Tuning a nanobody against an iron-sulfur cluster assembly protein

The target is an iron-sulfur cluster assembly accessory protein from Candidatus Methanollivieraceae, or possibly one domain of it. The site takes in part of a helix, several strands and their neighboring loops.

Target sequence: MVTVTNRAADEIKKILEEEGKEDRLLRIYLAEVDYNGPRYALKLEKGISEDDVKVERNGIGVVFERSLEIELKESQIDYIDDSCGSGFAVRDQNVGGCGYNCGSCGRC

The binder is a nanobody, a single antibody domain with three binding loops, CDR1 to CDR3.

Starting sequence: EVQLVESGGGLVQPGGSLRLSCAASGSTSDVINMAWYRQAPGKGRELVAGIDILAGTNYADSVKGRFTISRDNAKNTLYLQMNSLRPEDTAVYYCAFLIDDTPTGRERRYWGQGTLVTVSS

The predicted pose of the binder on its target:
Amino acid sequence: MVTVTNRAADEIKKILEEEGKEDRLLRIYLAEVDYNGPRYALKLEKGISEDDVKVERNGIGVVFERSLEIELKESQIDYIDDSCGSGFAVRDQNVGGCGYNCGSCGRC
Amino acid sequence: EVQLVESGGGLVQPGGSLRLSCAASGSTSDVINMAWYRQAPGKGRELVAGIDILAGTNYADSVKGRFTISRDNAKNTLYLQMNSLRPEDTAVYYCAFLIDDTPTGRERRYWGQGTLVTVSS
């Protein structure tokens, strides 16, 4: 099951209030595939389709494509504040997160 | 439609500082990220620094500790504070906004016209 840390949930709620977007969902999507495998990223989602899975975690609505469900089941949404900078990241709980590089958290 | 206008470029001596500004007009309510890119003569465009609404700030290794990206409170202007400038920082600097401006969540990237920064004695 995808999870959302307490830290991430608190920070997401702050951002949604600051942006005036409390009704938005948090979408997990495949950003890229590199030498460490797939990298997932986050964005604010306006709507969902029948190809999406929606779950609620720690008070946050999370959505992702159904095709990603199996690959995301061990994933965690966390708030990272380290040498890469601060922001949200999608981590595999069994593999290191954004701390190696800022790939997913450095999407630009 | 979003239009971006960069300013603040110019000629500066090595070790000097410049502050670039990028003014956005149009709707920026659905911005996903904002970034500064640069392109030196004969080279490709490279990411310098970015702000993602969720993923936070990031910097190219070559500018970490010297450049600072920021955004104003009205969320209309993106800044790049460039300190300890070096000749290799000479480039045209471009502002870019990534915006979700379609009902299906499709993203569009908008670019400014560029502002020239020259670091030379």

Residues are numbered sequentially along each chain, without an antibody scheme. All structures and effects on binding here are computed predictions, not laboratory measurements. Each trial mutates the working design, the best binder so far, and is compared with it.

The first trial changes CDR2: alanine 55 to methionine, threonine 57 to proline and asparagine 58 to serine. The starting design has no reliable docked position, so the old residues have no known contacts. The trio is expected to enhance affinity and becomes the working design. Met55 packs against the target's Ala41, Leu42 and Tyr100, while Pro57 and Ser58 only graze the surface. Methionine's long nonpolar side chain plausibly helps, though the mutations share the credit.

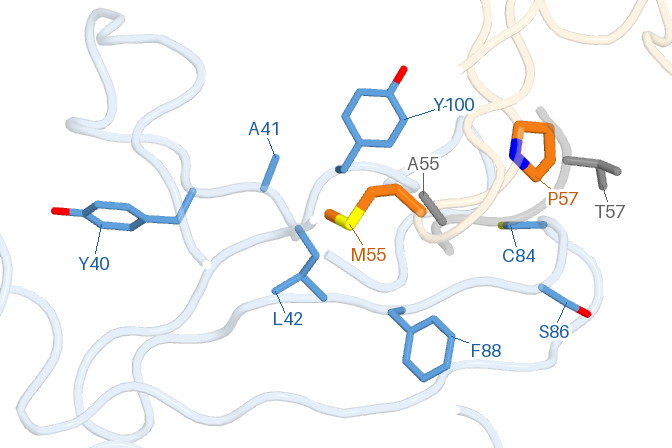
Alanine 55 to methionine and threonine 57 to proline near target Ala41, Leu42 and Tyr100, with old side chains gray, new ones orange and target residues blue. Throughout, dashed lines are the polar contacts of just the one model drawn; the description keeps to bonds found in a majority of the models.

Trial 2 pairs leucine 54 to glutamate with methionine 55 to phenylalanine. Leu54, beside the newly placed Met55, rests on the target's Leu42, Lys43, Leu44 and Phe88, and its backbone hydrogen-bonds to that of Phe88. The pair is expected to reduce affinity sharply. No convincing complex forms, perhaps because a charge enters a greasy patch, or because a rigid ring cannot follow methionine's path.

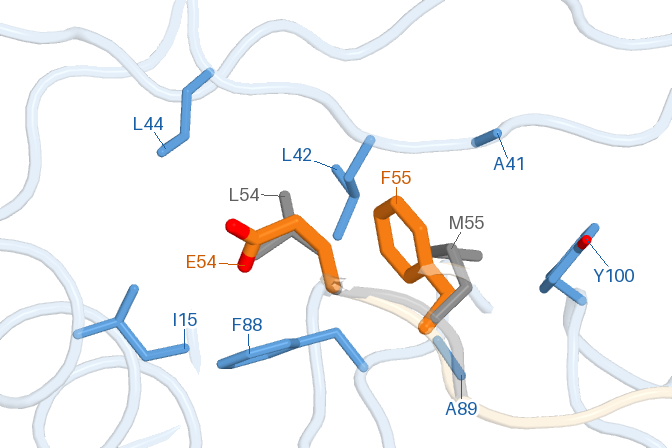
Leucine 54 to glutamate and methionine 55 to phenylalanine, laid onto the earlier pose near target Leu42, Leu44 and Phe88.

Next come serine 29 to aspartate in CDR1 and aspartate 100 to glutamate in CDR3. Ser29 makes a backbone hydrogen bond to the target's Lys21, and Asp100 a salt bridge to its Lys46. Predicted affinity stays about level, so neither mutation is kept. Both bonds disappear, leaving Asp29 and Glu100 brushing target Lys21 and Arg24 respectively. Those bonds may contribute little here.

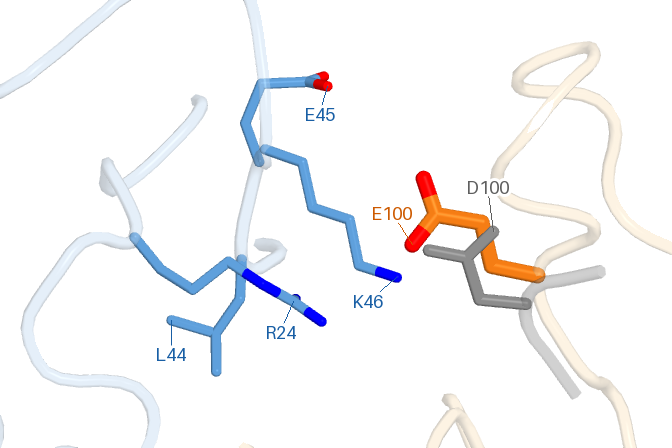
Aspartate 100 to glutamate near target Arg24 and Lys46.

Trial 4 changes isoleucine 53 to leucine, at a CDR2 position without steady target contact. This is expected to leave affinity much as it was, and Ile53 stays. Leu53 skims the target's Leu44. Binder Leu54 gains packing on target Ile15 while Met55 loses target Tyr100, possibly an even trade.

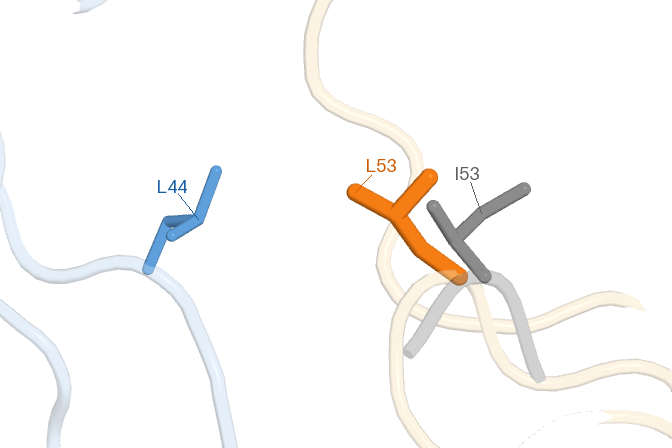
Isoleucine 53 to leucine beside target Leu44.

Arginine 108 to tyrosine, in trial 5, alters a CDR3 residue that also lacks a steady partner. The mutation is expected to reduce affinity, and the docking becomes uncertain. The contacts do not explain why.

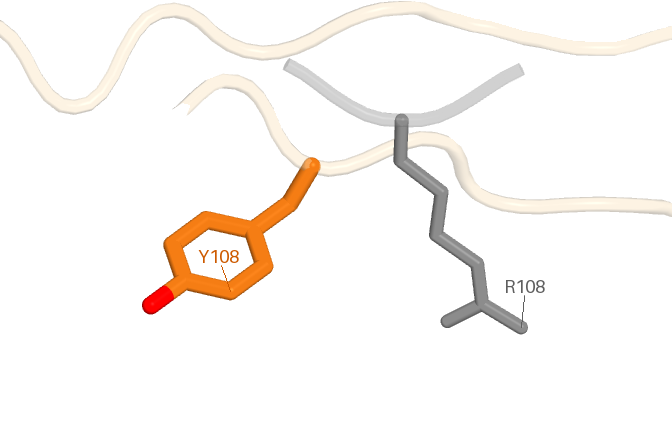
Arginine 108 to tyrosine, with no target residue close enough to draw.

Trial 6 combines aspartate 52 to serine with aspartate 100 to leucine. Asp52, in CDR2, lies against the target's Tyr100, and the binder's Asp100 pairs with target Lys46. Together they are expected to reduce affinity greatly, and no dependable pose remains. Leucine cannot form a salt bridge and serine has less to pack with, so either could be responsible.

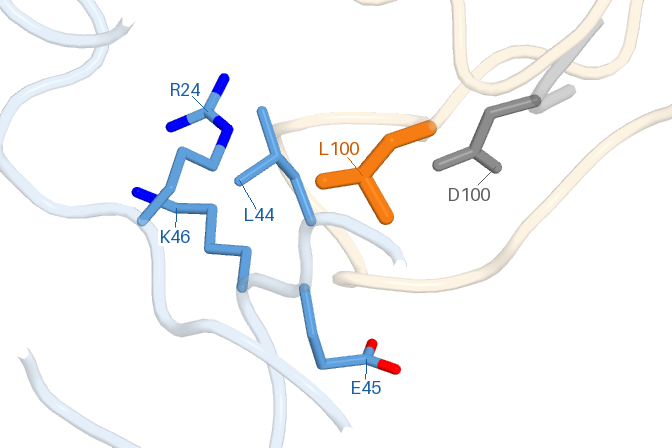
Aspartate 100 to leucine near target Arg24 and Lys46.

In trial 7, aspartate 30 to glycine removes a CDR1 side chain that forms salt bridges with the target's Lys21 and Arg24. This is expected to enhance affinity, and Gly30 joins the working design. Glycine makes only glancing contact, but binder Ile53 now packs on target Ile15 and Glu19, and Asp100 picks up Lys21. The Ser29 hydrogen bond goes, as does a salt bridge from binder Glu107 to target Lys43. Removing the aspartate may let the binder settle closer to the helix and free its basic partners for CDR3.

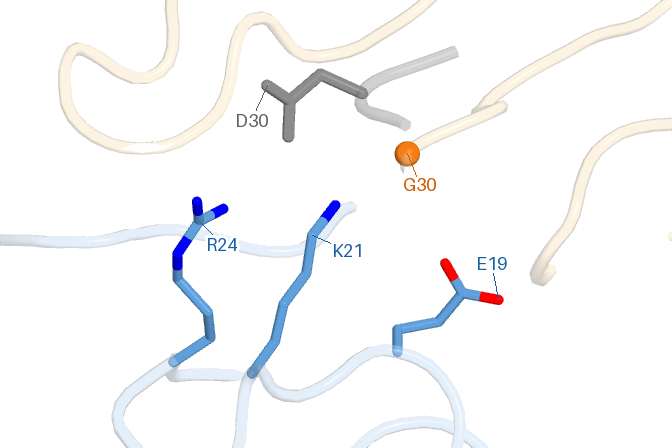
Aspartate 30 to glycine near target Glu19, Lys21 and Arg24.

Trial 8 makes two CDR2 mutations, glycine 56 to lysine and proline 57 to glutamate. Gly56 lightly touches the target's Ser86 and Gly87, and Pro57 now sits on its Gly85. A steep reduction in affinity is expected. The binder finds no settled position, perhaps because long, charged side chains crowd this strand, or because the loop needs glycine and proline for its shape.

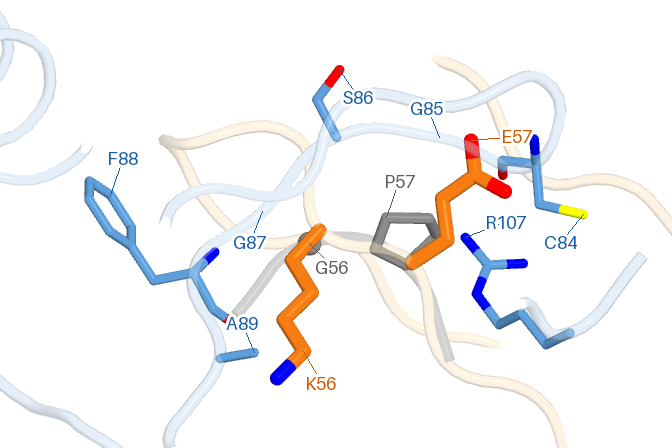
Glycine 56 to lysine and proline 57 to glutamate, laid onto the earlier pose near target Gly85, Ser86 and Gly87.

Leucine 54 to glycine follows in trial 9, removing the side chain that rests among the target's Leu42, Lys43, Leu44 and Phe88. This alone is expected to reduce affinity severely, leaving no trustworthy complex. Glycine could still make the backbone hydrogen bond, so the likely losses are nonpolar packing and a steadier loop.

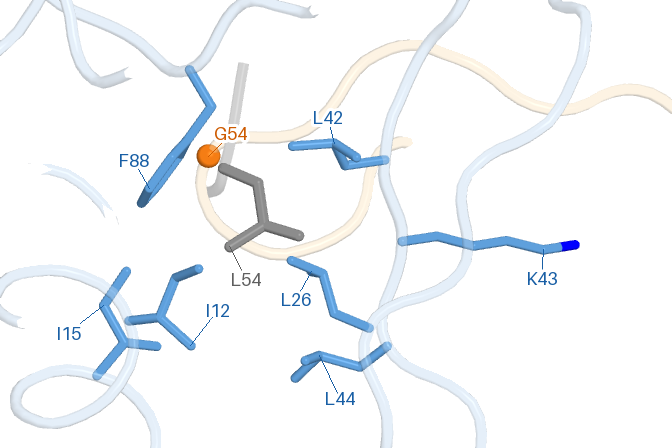
Leucine 54 to glycine amid target Ile15, Leu42, Leu44 and Phe88.

Trial 10 changes threonine 102 to aspartate in CDR3, where the threonine just reaches the target's Arg24. Little change in affinity is expected, and Thr102 stays. Asp102 grazes target Lys46, while binder Asp100 loses its bridge to Lys21. An extra acid near basic residues seems to add little unless it pairs with one.

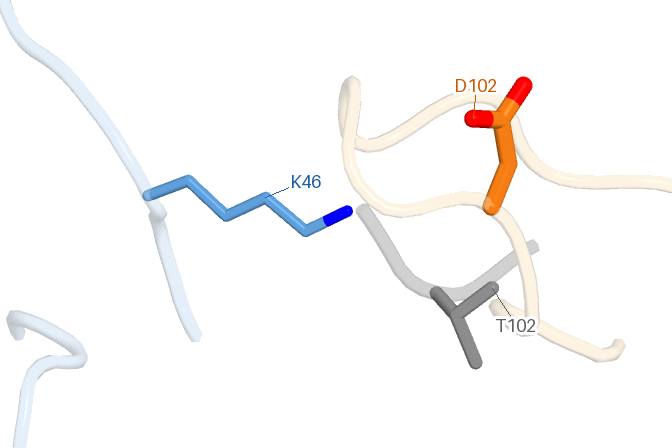
Threonine 102 to aspartate near target Lys46, with the old binder laid onto the new pose.

Tyrosine 59 to aspartate, in trial 11, replaces a CDR2 ring that has no lasting target contact. Affinity is expected to hold steady, and the mutation is set aside. Aspartate finds no partner either, which probably explains the indifference.

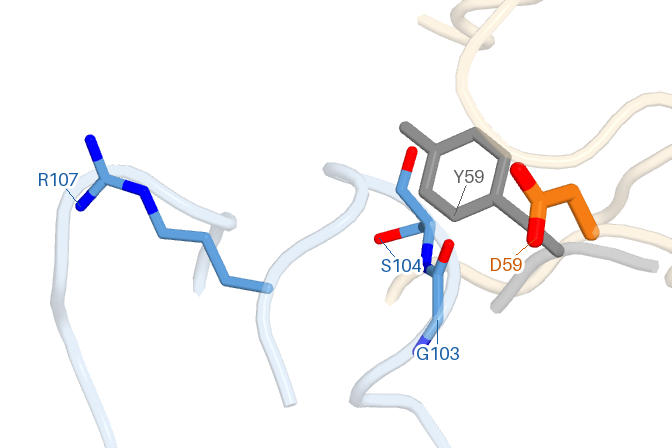
Tyrosine 59 to aspartate near target Gly103, Ser104 and Arg107.

Trial 12 combines leucine 54 to phenylalanine, aspartate 100 to glutamine and glycine 105 to glutamate. Leu54 occupies its nonpolar patch, Asp100 bridges the target's Lys21 and Arg24, and Gly105 in CDR3 brushes its Lys46. The set is expected to reduce affinity. Phe54 keeps leucine's contacts and adds target Ile15 and Leu26, but Gln100 and Glu105 hold nothing steadily, and binder Ile53 slips off Glu19. The lost salt bridges are a plausible cause, though the ring's own effect is unresolved.

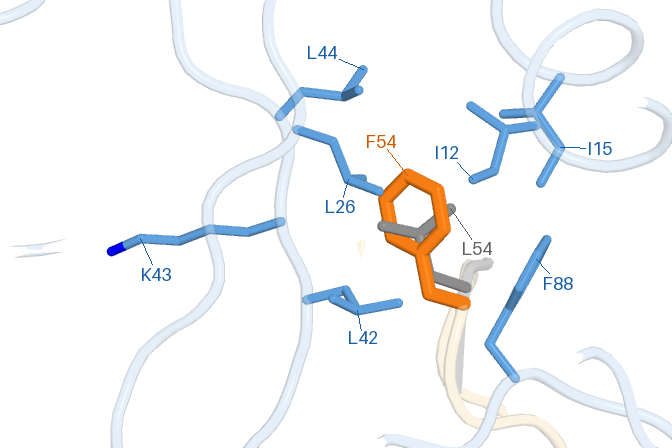
Leucine 54 to phenylalanine among target Ile15, Leu26, Leu42, Leu44 and Phe88.

In trial 13 the mutation is methionine 55 to tryptophan, where methionine now lies across the target's Ala41, Leu42 and Phe88. The swap is expected to reduce affinity heavily, and no clear binding position survives. Both residues are hydrophobic, so shape is the likelier problem: a broad, rigid ring may not fit where a flexible chain does.

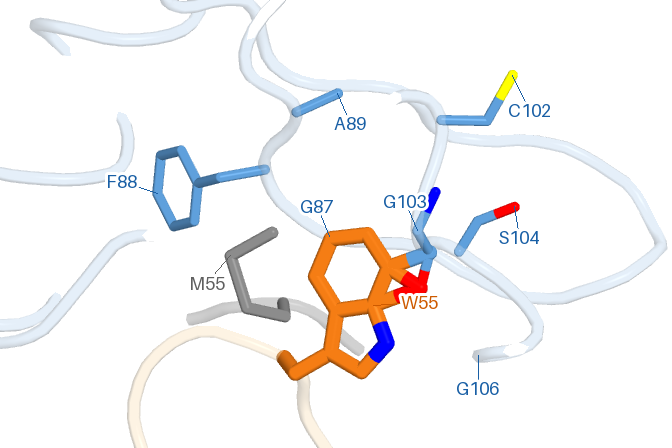
Methionine 55 to tryptophan near target Gly87, Phe88 and Ala89.

Trial 14 takes glycine 30 to tryptophan and tyrosine 59 to tryptophan. Gly30 only skims the target's Glu19 and Lys21, and Tyr59 has no steady partner. Expected affinity is essentially unchanged, so the working design stands. Trp30 packs on target Glu19, Lys21 and Leu44, and Trp59 on target Cys102, while binder Ile53 loses Glu19. There is apparently room for bulk here, but little reward.

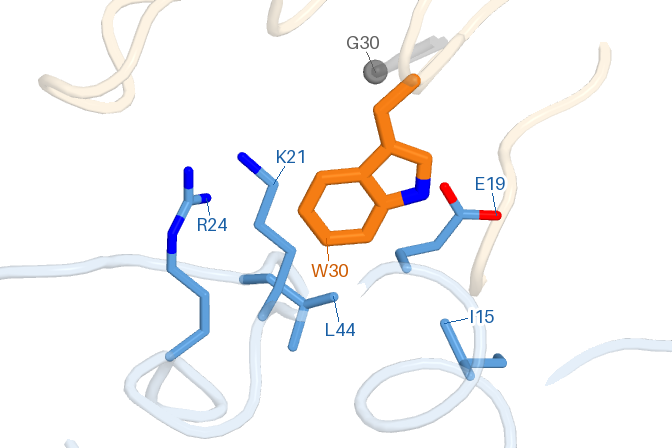
Glycine 30 to tryptophan against target Glu19, Lys21 and Leu44.

Trial 15 returns to isoleucine 53 to leucine, with the isoleucine now resting on the target's Ile15 and Glu19. This time the mutation is expected to enhance affinity, and it is carried forward. Leu53 packs on Ile15, so the gain does not come from added partners. Leucine's branching may fit the helix better, an advantage that could matter only once Gly30 has brought this position into contact.

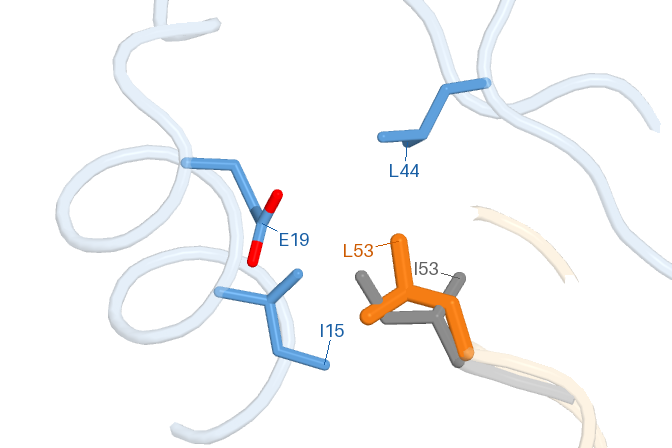
Isoleucine 53 to leucine near target Ile15, Glu19 and Leu44.

Trial 16 joins aspartate 100 to glutamate with threonine 102 to asparagine. Asp100 bridges the target's Lys21 and Arg24, while Thr102 now has no steady contact. The pair is expected to enhance affinity and enters the working design. Glu100 keeps both salt bridges, and Asn102 lightly meets target Gly20, Lys21, Arg24 and Lys46. Longer reach or a better polar fit could explain it. Glu100 brought no gain in trial 3, so its companion or the changed surroundings may matter.

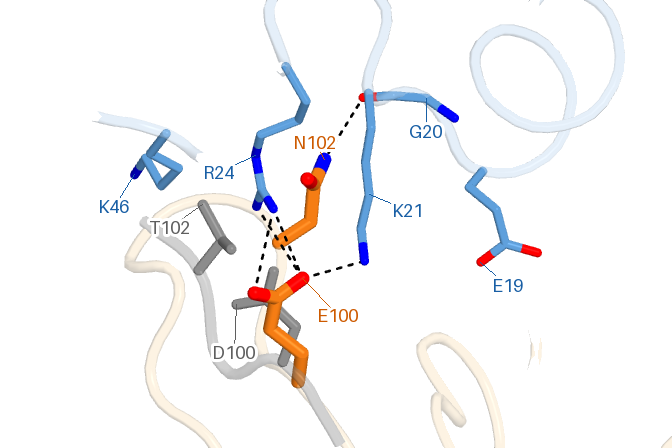
Aspartate 100 to glutamate and threonine 102 to asparagine near target Lys21, Arg24 and Lys46.

Glycine 56 to alanine, in trial 17, adds a methyl group where the binder just meets the target's Ser86 and Gly87. A large reduction in affinity is expected, with no credible docked complex. As with lysine earlier, there may be no room for a side chain, or the turn may need backbone angles that favor glycine.

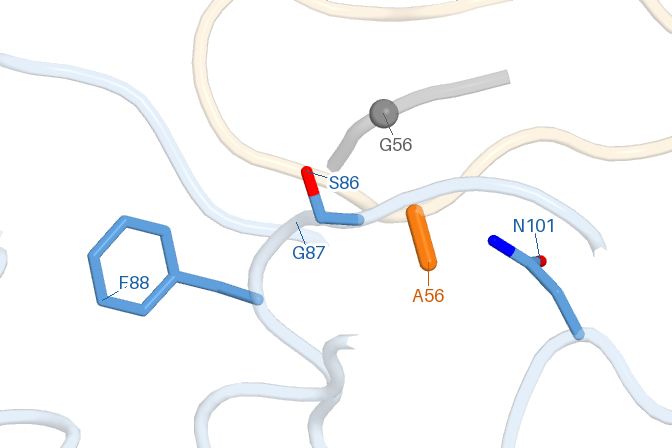
Glycine 56 to alanine beside target Ser86, Gly87 and Phe88.

Trial 18 changes leucine 54 to lysine, with the leucine now touching the target's Ile15 as well as Leu42, Lys43, Leu44 and Phe88. Lysine is expected to reduce affinity drastically, and the pose is no longer reliable. Burying a charge among nonpolar groups is costly, which would also fit the earlier glutamate variant.

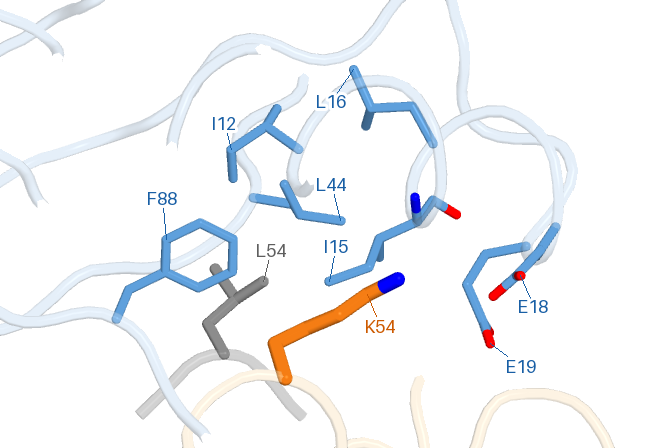
Leucine 54 to lysine, laid onto the earlier pose near target Ile15, Leu44 and Phe88.

In trial 19, glutamate 100 to proline replaces the acid that pairs with the target's Lys21 and Arg24. This is expected to reduce affinity by a wide margin, leaving no well-defined complex. Proline cannot make those salt bridges and may also distort CDR3.

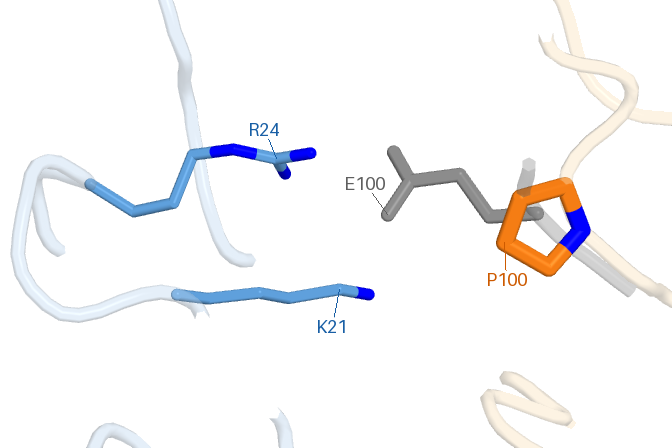
Glutamate 100 to proline, laid onto the earlier pose near target Lys21 and Arg24.

The best design is the one from trial 16, carrying Gly30, Leu53, Met55, Pro57, Ser58, Glu100 and Asn102. Its interface is modelled with confidence, and its predicted affinity is far above that of the start.

Final sequence: EVQLVESGGGLVQPGGSLRLSCAASGSTSGVINMAWYRQAPGKGRELVAGIDLLMGPSYADSVKGRFTISRDNAKNTLYLQMNSLRPEDTAVYYCAFLIEDNPTGRERRYWGQGTLVTVSS

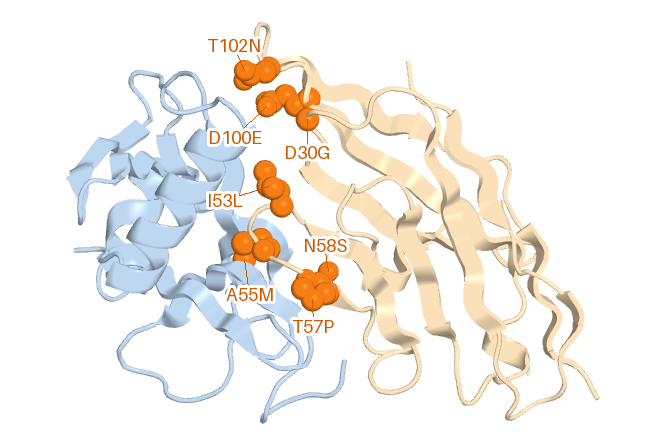
The final complex, with the target pale blue, the binder pale orange and side chains that differ from the start as orange spheres.

The predictions favor a hydrophobic CDR2 at the center of this interface. Leu54 sits among the target's Ile15, Leu42, Lys43, Leu44 and Phe88, with a backbone hydrogen bond to Phe88. Beside it, Leu53 covers target Ile15 and Glu19, and the flexible Met55 covers Ala41, Leu42 and Phe88. Position 56 is best left as glycine, followed by Pro57 against the target's Gly85.

In CDR3 they favor an acid at position 100 facing the target's Lys21 and Arg24, best of all glutamate accompanied by Asn102. Binder Pro103 adds a backbone hydrogen bond to target Lys46. Tyr59 and the framework's Gly65 reach the target's terminal Cys108, although position 59 tolerated very different residues earlier. Position 30 does better with glycine than aspartate, despite the salt bridges given up.

The changes to avoid, on these predictions, are a charge or glycine at 54, a bulky ring at 55, a side chain at 56, loss of the acid at 100 and tyrosine in place of the binder's Arg108.